Engineer: The target is Immunity protein 8 from Eubacteriales.

Target sequence: MEIKAINIKQKDYIDEEDFFLSCEVFIGPQKENYVYEVYDFNVISIKRLYEGFPDNGIMLNKGWMITKYYDESEMKQKINAIIKNCISDTDKNTYLNISSYFRMQES

Starting binder: RRKPDDEALSERVRRLFFGSAGGESWFIDESEIPPSEDTLDALLDEIFAALERARELEAAGDTEKARLAARFLRRLYKRFLFLYARLRRQ

Backbone model:
């Protein structure tokens, strides 16, 4: 299982400490093209999150990656680590395990 | 020797919509992809390749992989229609 692509659907970027990304990640077997699951996730800088935090509210979100700085290499490394921890006896179970971290897109 | 222009365009389309494990950057900003006839032609090539792969998987009895390939095919087709509509509005 490997990352095939990460697509930025929406990017609101001021600088490396002030940004938000709405992303989707494509994950599928090595040596296989056109066969993968797609997941939604967001990336937000801690400063952006603090500034946008709901007044008198609690935030409970699935699939949010919170970071100090914009760094695509660190984002990729984190997703790879999640995939490795989710590996199971079947590809189907691996996809289901990954869905506890990121929102699996519906068929 | 393979045709470099054909291979380069196909690889560009793959990188624009799917990325490559061998690339230095896997993050693709879809909003930075302008519509063009070359992009639409390359996307059609990927649509037909995904269709062929889905049919091969069905024939092999791998129904789960065939289902995923068919869903990906539908995704490619939706992106084609979106870019086609943008190109016609120019």
């Amino acid at each position: 299982m490997e990352i095939k692509a990460i697509n930025i659907k929406q990017k609101d970027y001021i600088d490396e400490e002030d940004f938000f990304l709405s992303c989707e990640v494509f994950i599928g077997p090595q040596k296989e093209n056109y066969v993968y699951e797609v997941y939604d996730f967001n990336v937000i800088s801690i400063k952006r999150l603090y500034e946008g935090f709901p007044d008198n509210g609690i935030m409970l979100n699935k699939g949010w990656m919170i970071t100090k700085y914009y760094d695509e290499s660190e984002m990729k490394q984190k997703i790879n680590a999640i995939i490795k921890n989710c590996i199971s006896d079947t590809d189907k179970n691996t996809y289901l395990n990954i869905s506890s971290y990121f929102r699996m897109q519906e068929s | 020797r393979r045709k470099p222009d054909d291979e380069a365009l196909s690889e560009r389309v793959r990188r624009l919509f799917f990325g490559s494990a061998g690339g230095e950057s896997w993050f693709i900003d879809e909003s930075e992809i302008p519509p063009s006839e070359d992009t639409l032609d390359a996307l059609l090539d990927e649509i037909f390749a995904a269709l062929e792969r889905a049919r091969e998987l069905e024939a092999a009895g791998d129904t789960e992989k065939a289902r995923l390939a068919a869903r990906f095919l539908r995704r490619l087709y939706k992106r084609f229609l979106f870019l086609y509509a943008r190109l016609r509005r120019q």

Analyst: Every structure and every effect on binding is a computational call from a prediction model's view of the interface, not a measurement.

Engineer: The first trial changes binder F to K at position 18 and L to F at position 68. F18 grazes target K4, A5 and Y36, while L68 rests against V35, E37 and Y95.

Analyst: It is a predicted loss, so the start remains the running best. The binder has no reliable placement, leaving no contacts to show which mutation is responsible.

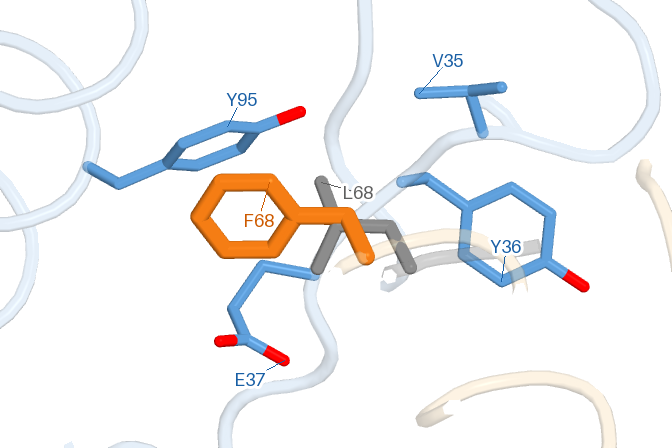
L to F at position 68, with the old side chain gray, the new one orange, and target V35, Y36, E37 and Y95 blue. Only one of the repeated predictions is pictured each time, with dashes for its possible hydrogen bonds; the discussion ignores those that don't recur across predictions.

Engineer: What about A to R at position 21 with K to R at position 65? A21 has no stable partner, and K65 touches target V35.

Analyst: Computed binding is about level, and neither is kept. R21 finds no partner either. R65 adds target P29 and a salt bridge to D91, without evident benefit.

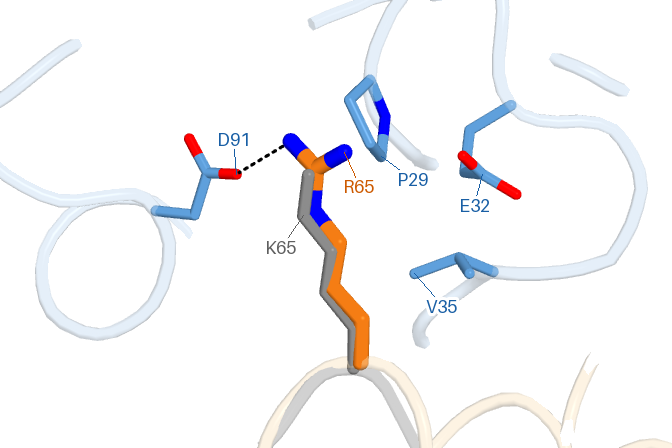
K to R at position 65, with target P29, E32, V35 and D91.

Engineer: And F to L at position 72, where the ring lies against target Y34 and Y36?

Analyst: The score is essentially unchanged, and F72 stays. Leucine reaches both tyrosines, so a nonaromatic hydrophobe may suffice, although binder S25 and W26 lose contacts.

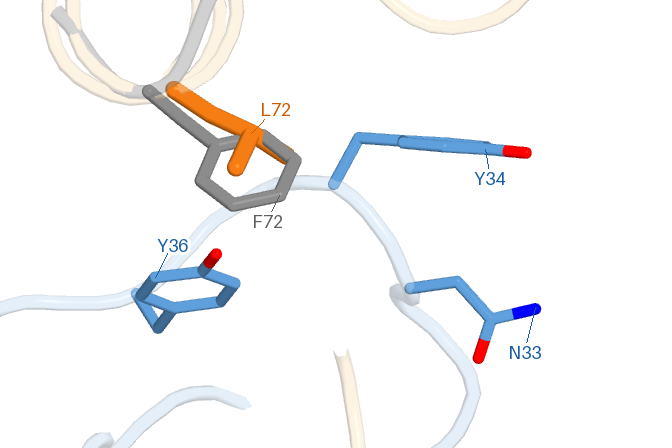
F to L at position 72, with target N33, Y34 and Y36.

Engineer: Next come R to H at position 14 and E to R at position 30. R14 has no lasting contact, and E30 hydrogen-bonds to target N7.

Analyst: The prediction is roughly a tie, so neither carries forward. H14 skims target K4 and A5, and R30 only brushes N7, I8 and K9. The hydrogen bond seems dispensable.

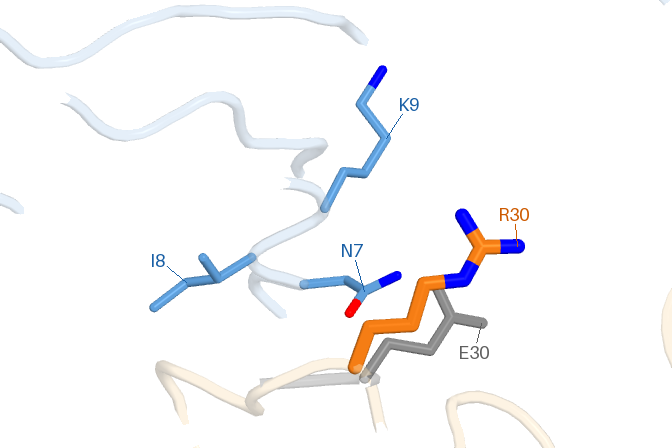
E to R at position 30, with target N7, I8 and K9.

Engineer: How does R to K at position 75 fare? This third-helix arginine forms a salt bridge with target E24 and leans on F26.

Analyst: Computed binding goes up, making this the running best. K75 keeps both partners, touches target V38 and hydrogen-bonds to Q105, whose backbone also gains a bond from binder R71. The slimmer lysine probably fits better while preserving the charge.

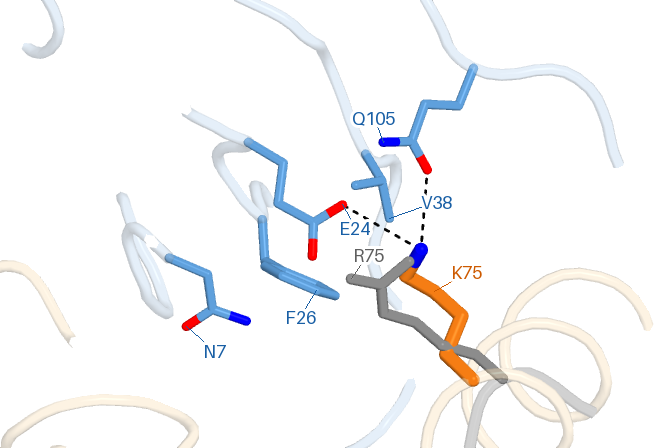
R to K at position 75, with target E24, F26, V38 and Q105.

Engineer: On that background, what does K to R at position 65 do alone? K65 now touches target V35 and pairs with E32.

Analyst: It is inferior by the score and is dropped. R65 keeps those partners and adds target P29 and a salt bridge to D91, while binder R67 loses its bond to target S107. The contacts don't clearly explain the loss.

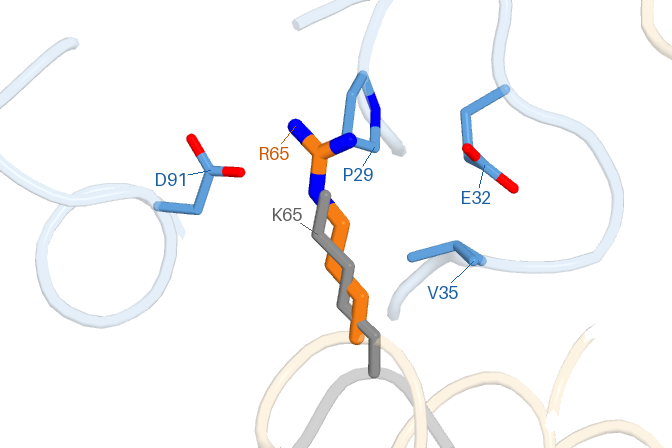
K to R at position 65, with target P29, E32, V35 and D91.

Engineer: Take R to Q at position 71. R71 forms a salt bridge with target E37, touches V38 and bonds to the backbones of Y36 and Q105.

Analyst: Computed binding goes down, so R71 stays. Glutamine hydrogen-bonds to target E37 and touches S107, but gives up the salt bridge and both backbone bonds. A positive charge probably matters here.

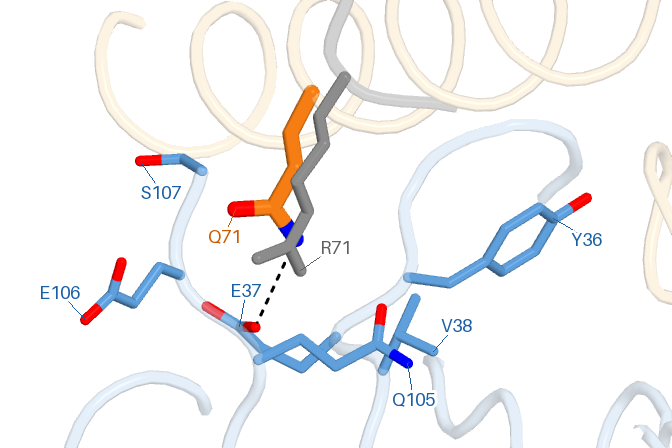
R to Q at position 71, with target Y36, E37, Q105 and S107.

Engineer: What about R to H at position 71, facing those same partners, with E to W at position 46? E46 hydrogen-bonds to target Y34.

Analyst: The pair is discarded as a predicted loss. W46 lies against target Y34 without the bond, and H71 touches V38 and S107 without bridging to E37. Histidine is mostly neutral, which fits the charge idea, though either mutation could contribute.

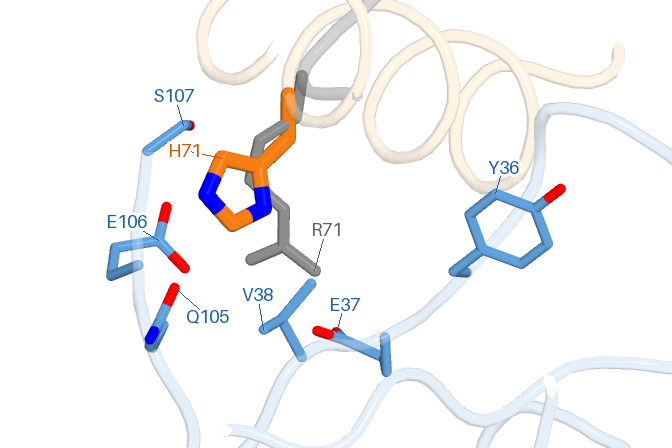
R to H at position 71, with target E37, V38 and S107.

Engineer: Now L to T at position 68 and R to W at position 74. L68 nestles among target V35, Y36, E37 and Y95, while R74 grazes S107.

Analyst: Computed binding falls sharply, and both are rejected. No dependable pose emerges. That happens in both trials replacing L68, suggesting its hydrophobic fit matters, but neither isolates it.

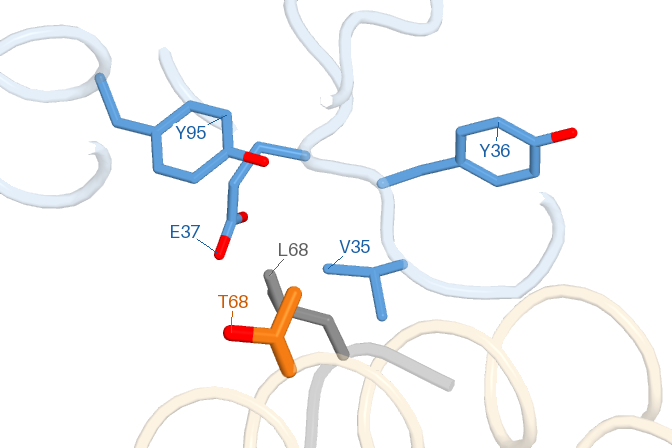
L to T at position 68, with target V35, Y36, E37 and Y95.

Engineer: And F to M at position 27 with R to Q at position 79? From the binder's loop, F27 contacts target I6, I8, C23, E72 and M75. R79 brushes target N7.

Analyst: This is inferior by the score, so the running best stands. M27 retains all but target C23, and Q79 has no steady partner. The ring may fill this largely hydrophobic patch better than flexible methionine, though the two effects aren't separated.

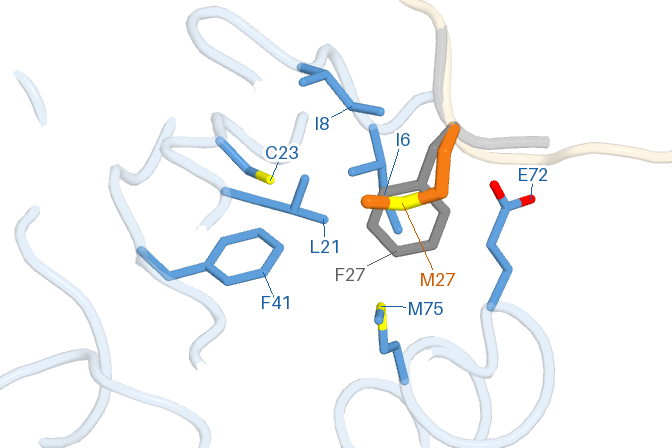
F to M at position 27, with target I6, I8, C23, E72 and M75.

Engineer: The next trial combines L to A at position 16, F to V at position 18 and R to K at position 71. L16 has no stable contact, F18 touches target A5, and R71 engages target Y36, E37, V38 and Q105.

Analyst: It is a predicted gain, and all three join the running best. A16 grazes target N7 and F26, while V18 touches Y34 and makes a backbone hydrogen bond to Y36. K71 keeps the links to target E37 and Q105 and contacts E106 and S107. Binder S20, A21 and G23 now engage target K4, K31 and E2, respectively. Smaller first-helix residues may let that loop settle, but no single mutation can take the credit.

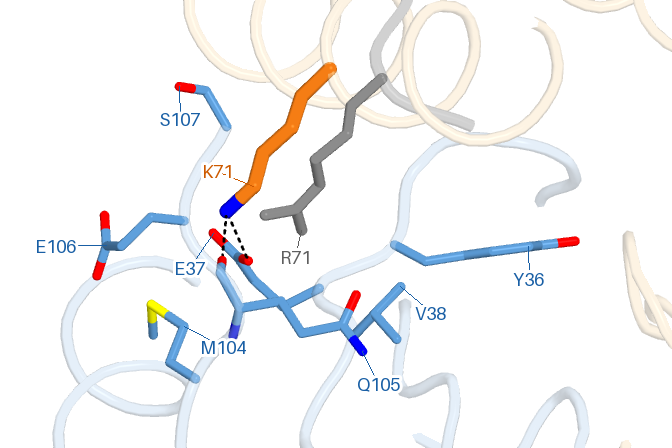
R to K at position 71, with target E37, Q105, E106 and S107.

Engineer: What of A to V at position 21, plus G to V at positions 22 and 23? A21 touches target K31 and has a backbone bond to N33, and both glycines have backbone bonds to E2.

Analyst: Computed binding drops, and the loop is left as it was. None of the valines holds a contact, and binder S20 loses its pairing with target K4. Branched side chains probably hinder the backbone shape this loop needs.

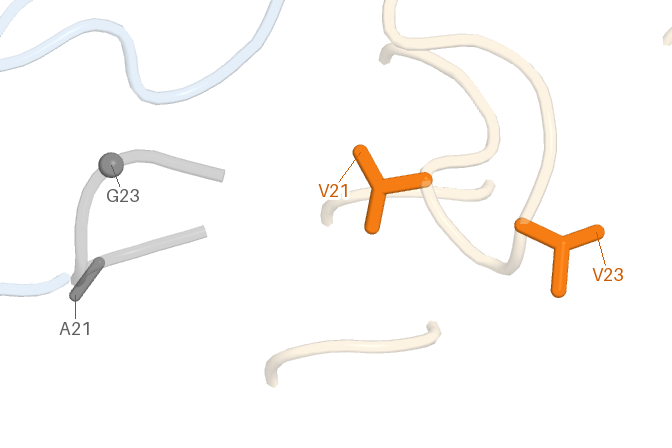
A to V at position 21 and G to V at position 23, with the old binder overlaid on the new pose and no target residue near enough to draw.

Engineer: Consider G to Y at position 19 with R to Q at position 53. G19 skims target K4, A5, F26 and Y36, while R53 pairs with E32 and touches Y34.

Analyst: A large predicted loss rules them out. Y19 contacts target A5, F26 and Y36 and bonds to N7, but Q53 loses the salt bridge and binder V18 leaves target Y34. Binder E30 also ends up near the like-charged target E24. Both crowding and poorer charge pairing could contribute.

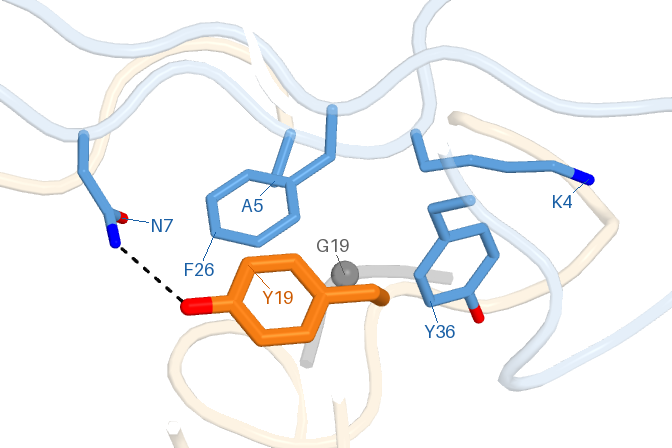
G to Y at position 19, with target A5, N7, F26 and Y36.

Engineer: How about F to Y at position 17 and E to L at position 30? F17 brushes target N7 and F26, and E30 pairs backbones with I8.

Analyst: The pair is superior by the score and enters the running best. Y17 only grazes target F26, while L30 keeps the backbone bond and rests against N7 and K9. Added packing, or removing an acid near target E24, may help, though Y17 could also contribute.

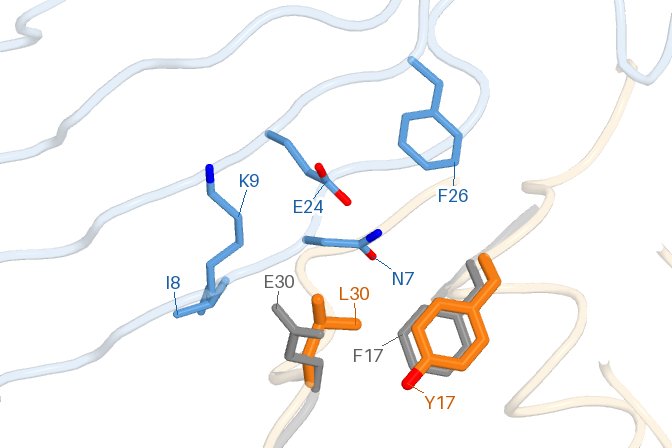
E to L at position 30 and F to Y at position 17, with target N7, I8, K9, E24 and F26.

Engineer: And A to W at position 50, where the second helix meets target Y34?

Analyst: Computed binding goes down steeply, so alanine stays. W50 touches target Y34 and Y36 and bonds to the Y34 backbone, but binder F72 loses Y34. The bulky ring probably disrupts an already snug fit.

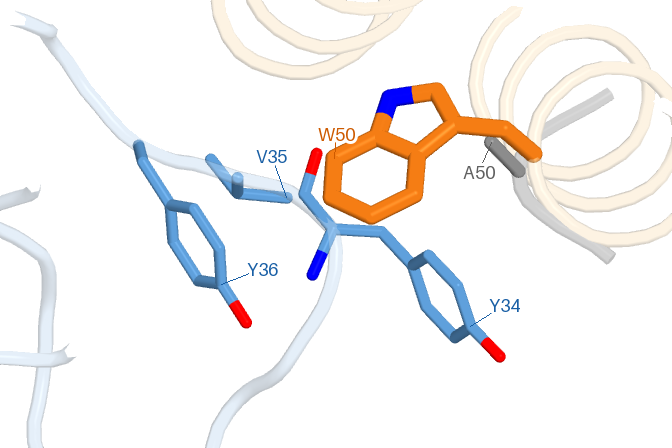
A to W at position 50, with target Y34, V35 and Y36.

Engineer: Next are A to V at position 49, K to Y at position 71 and R to S at position 74. A49 touches target Y34, K71 engages E37 and Q105 through S107, and R74 grazes S107.

Analyst: Together they give a predicted loss and are set aside. V49 still meets target Y34, and S74 has no stable partner. Y71 contacts target V38, Q105 and E106, but the E37 salt bridge is gone, again a plausible cause.

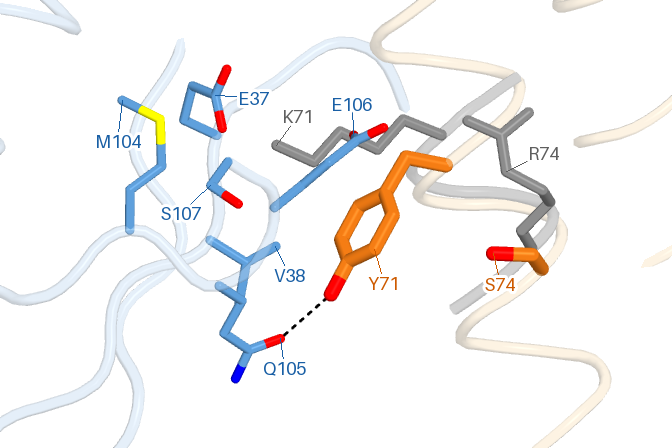
K to Y at position 71 and R to S at position 74, with target E37, V38, Q105, E106 and S107.

Engineer: What follows from G to N at position 22, I to F at position 28 and A to I at position 69? G22 bonds to target E2, I28 pairs backbones with I6 and I8, and A69 skims Y34 and V35.

Analyst: The design is inferior by the score and isn't kept. F28 preserves the pairing and I69 presses against target Y34 and V35. N22 loses the E2 bond, but binder G23 gains one, so the cause is unclear.

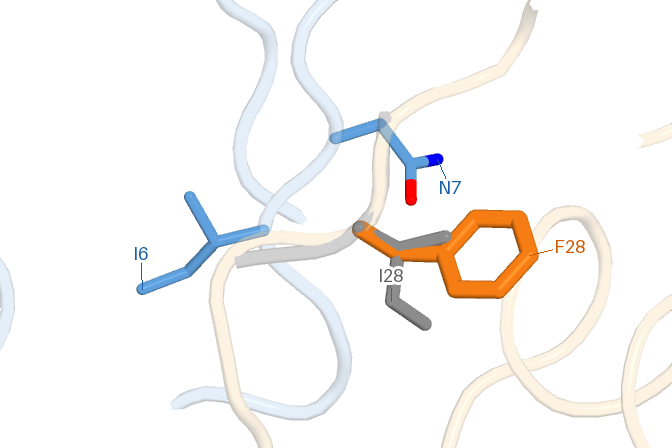
I to F at position 28, with target I6 and N7.

Engineer: Then L to Q at position 30, K to R at position 65 and K to N at position 75? L30 lies along target N7 through K9, K65 meets E32 and V35, and K75 engages E24, F26, V38 and Q105.

Analyst: The predicted loss is large, and none is retained. The pose shifts. Q30 loses target K9, R65 adds D91, and N75 merely brushes V38 and Q105. Losing the E24 salt bridge is a likely factor, though not an isolated one.

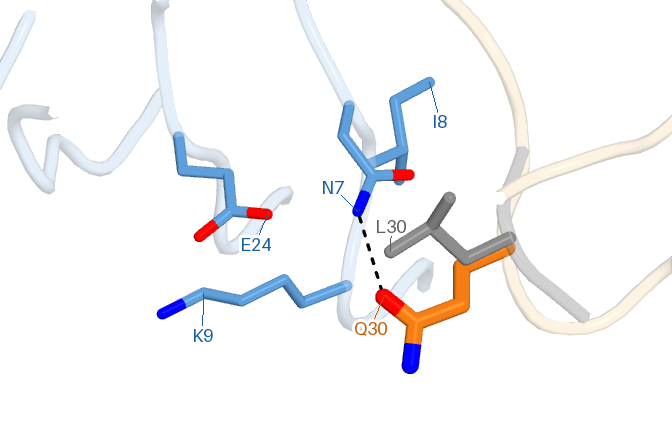
L to Q at position 30, with target N7, I8, K9 and E24.

Engineer: And I to V at position 28 with A to G at position 49? I28 has its backbone bonds to target I6 and I8, and A49 touches Y34.

Analyst: Computed binding declines, so both are dropped. V28 keeps its bonds, G49 hardly reaches target Y34, and binder G22 loses target E2. Glycine may cost both packing and helix stability, though valine could share the blame.

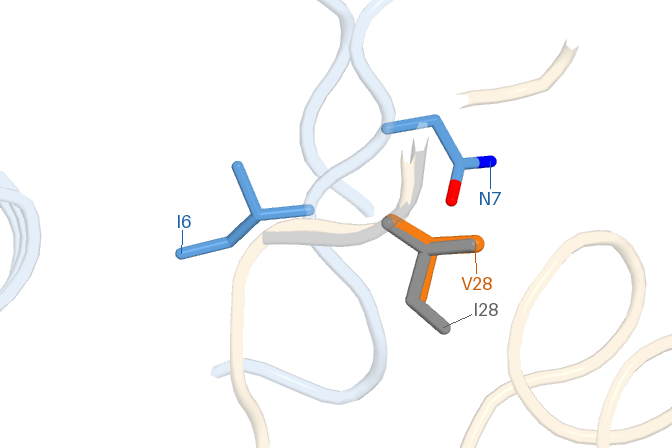
I to V at position 28, with target I6 and N7.

Engineer: Which design is best overall?

Analyst: The one carrying A16, Y17, V18, L30, K71 and K75. It is far superior to the start by the score, with a confidently predicted interface.

Final binder: RRKPDDEALSERVRRAYVGSAGGESWFIDLSEIPPSEDTLDALLDEIFAALERARELEAAGDTEKARLAAKFLRKLYKRFLFLYARLRRQ

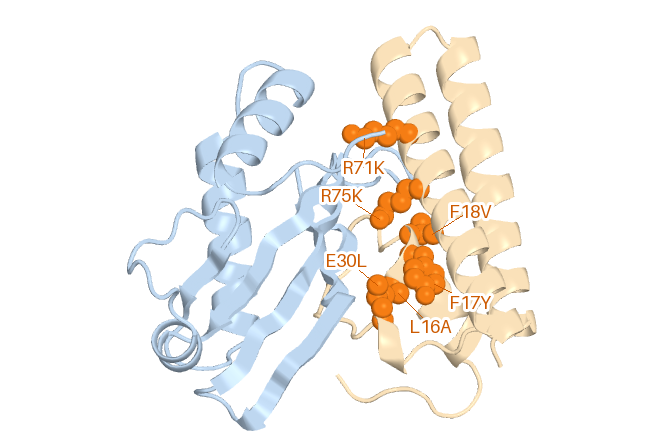
The final complex, with the target pale blue, the binder pale orange and side chains that differ from the start as orange spheres.

Engineer: What does this target want from a binder?

Analyst: The predictions favor lysines at binder positions 71 and 75, facing target E37 and E24, with R53 and K65 retained beside target E32. They favor small alanines at 49 and 50 and a hydrophobe at 72 around target Y34, leucine at 68 against V35 and Y95, and phenylalanine at 27 against I6, I8 and M75. The favored loop has small residues at 19 through 23 and backbone pairing from 20, 28 and 30 to target K4, I6 and I8. Several of these preferences rest on combined mutations.

They argue against neutral residues at 71 or 75, bulk at 50 or in the glycine-rich loop, and assuming that extra contacts mean a better fit.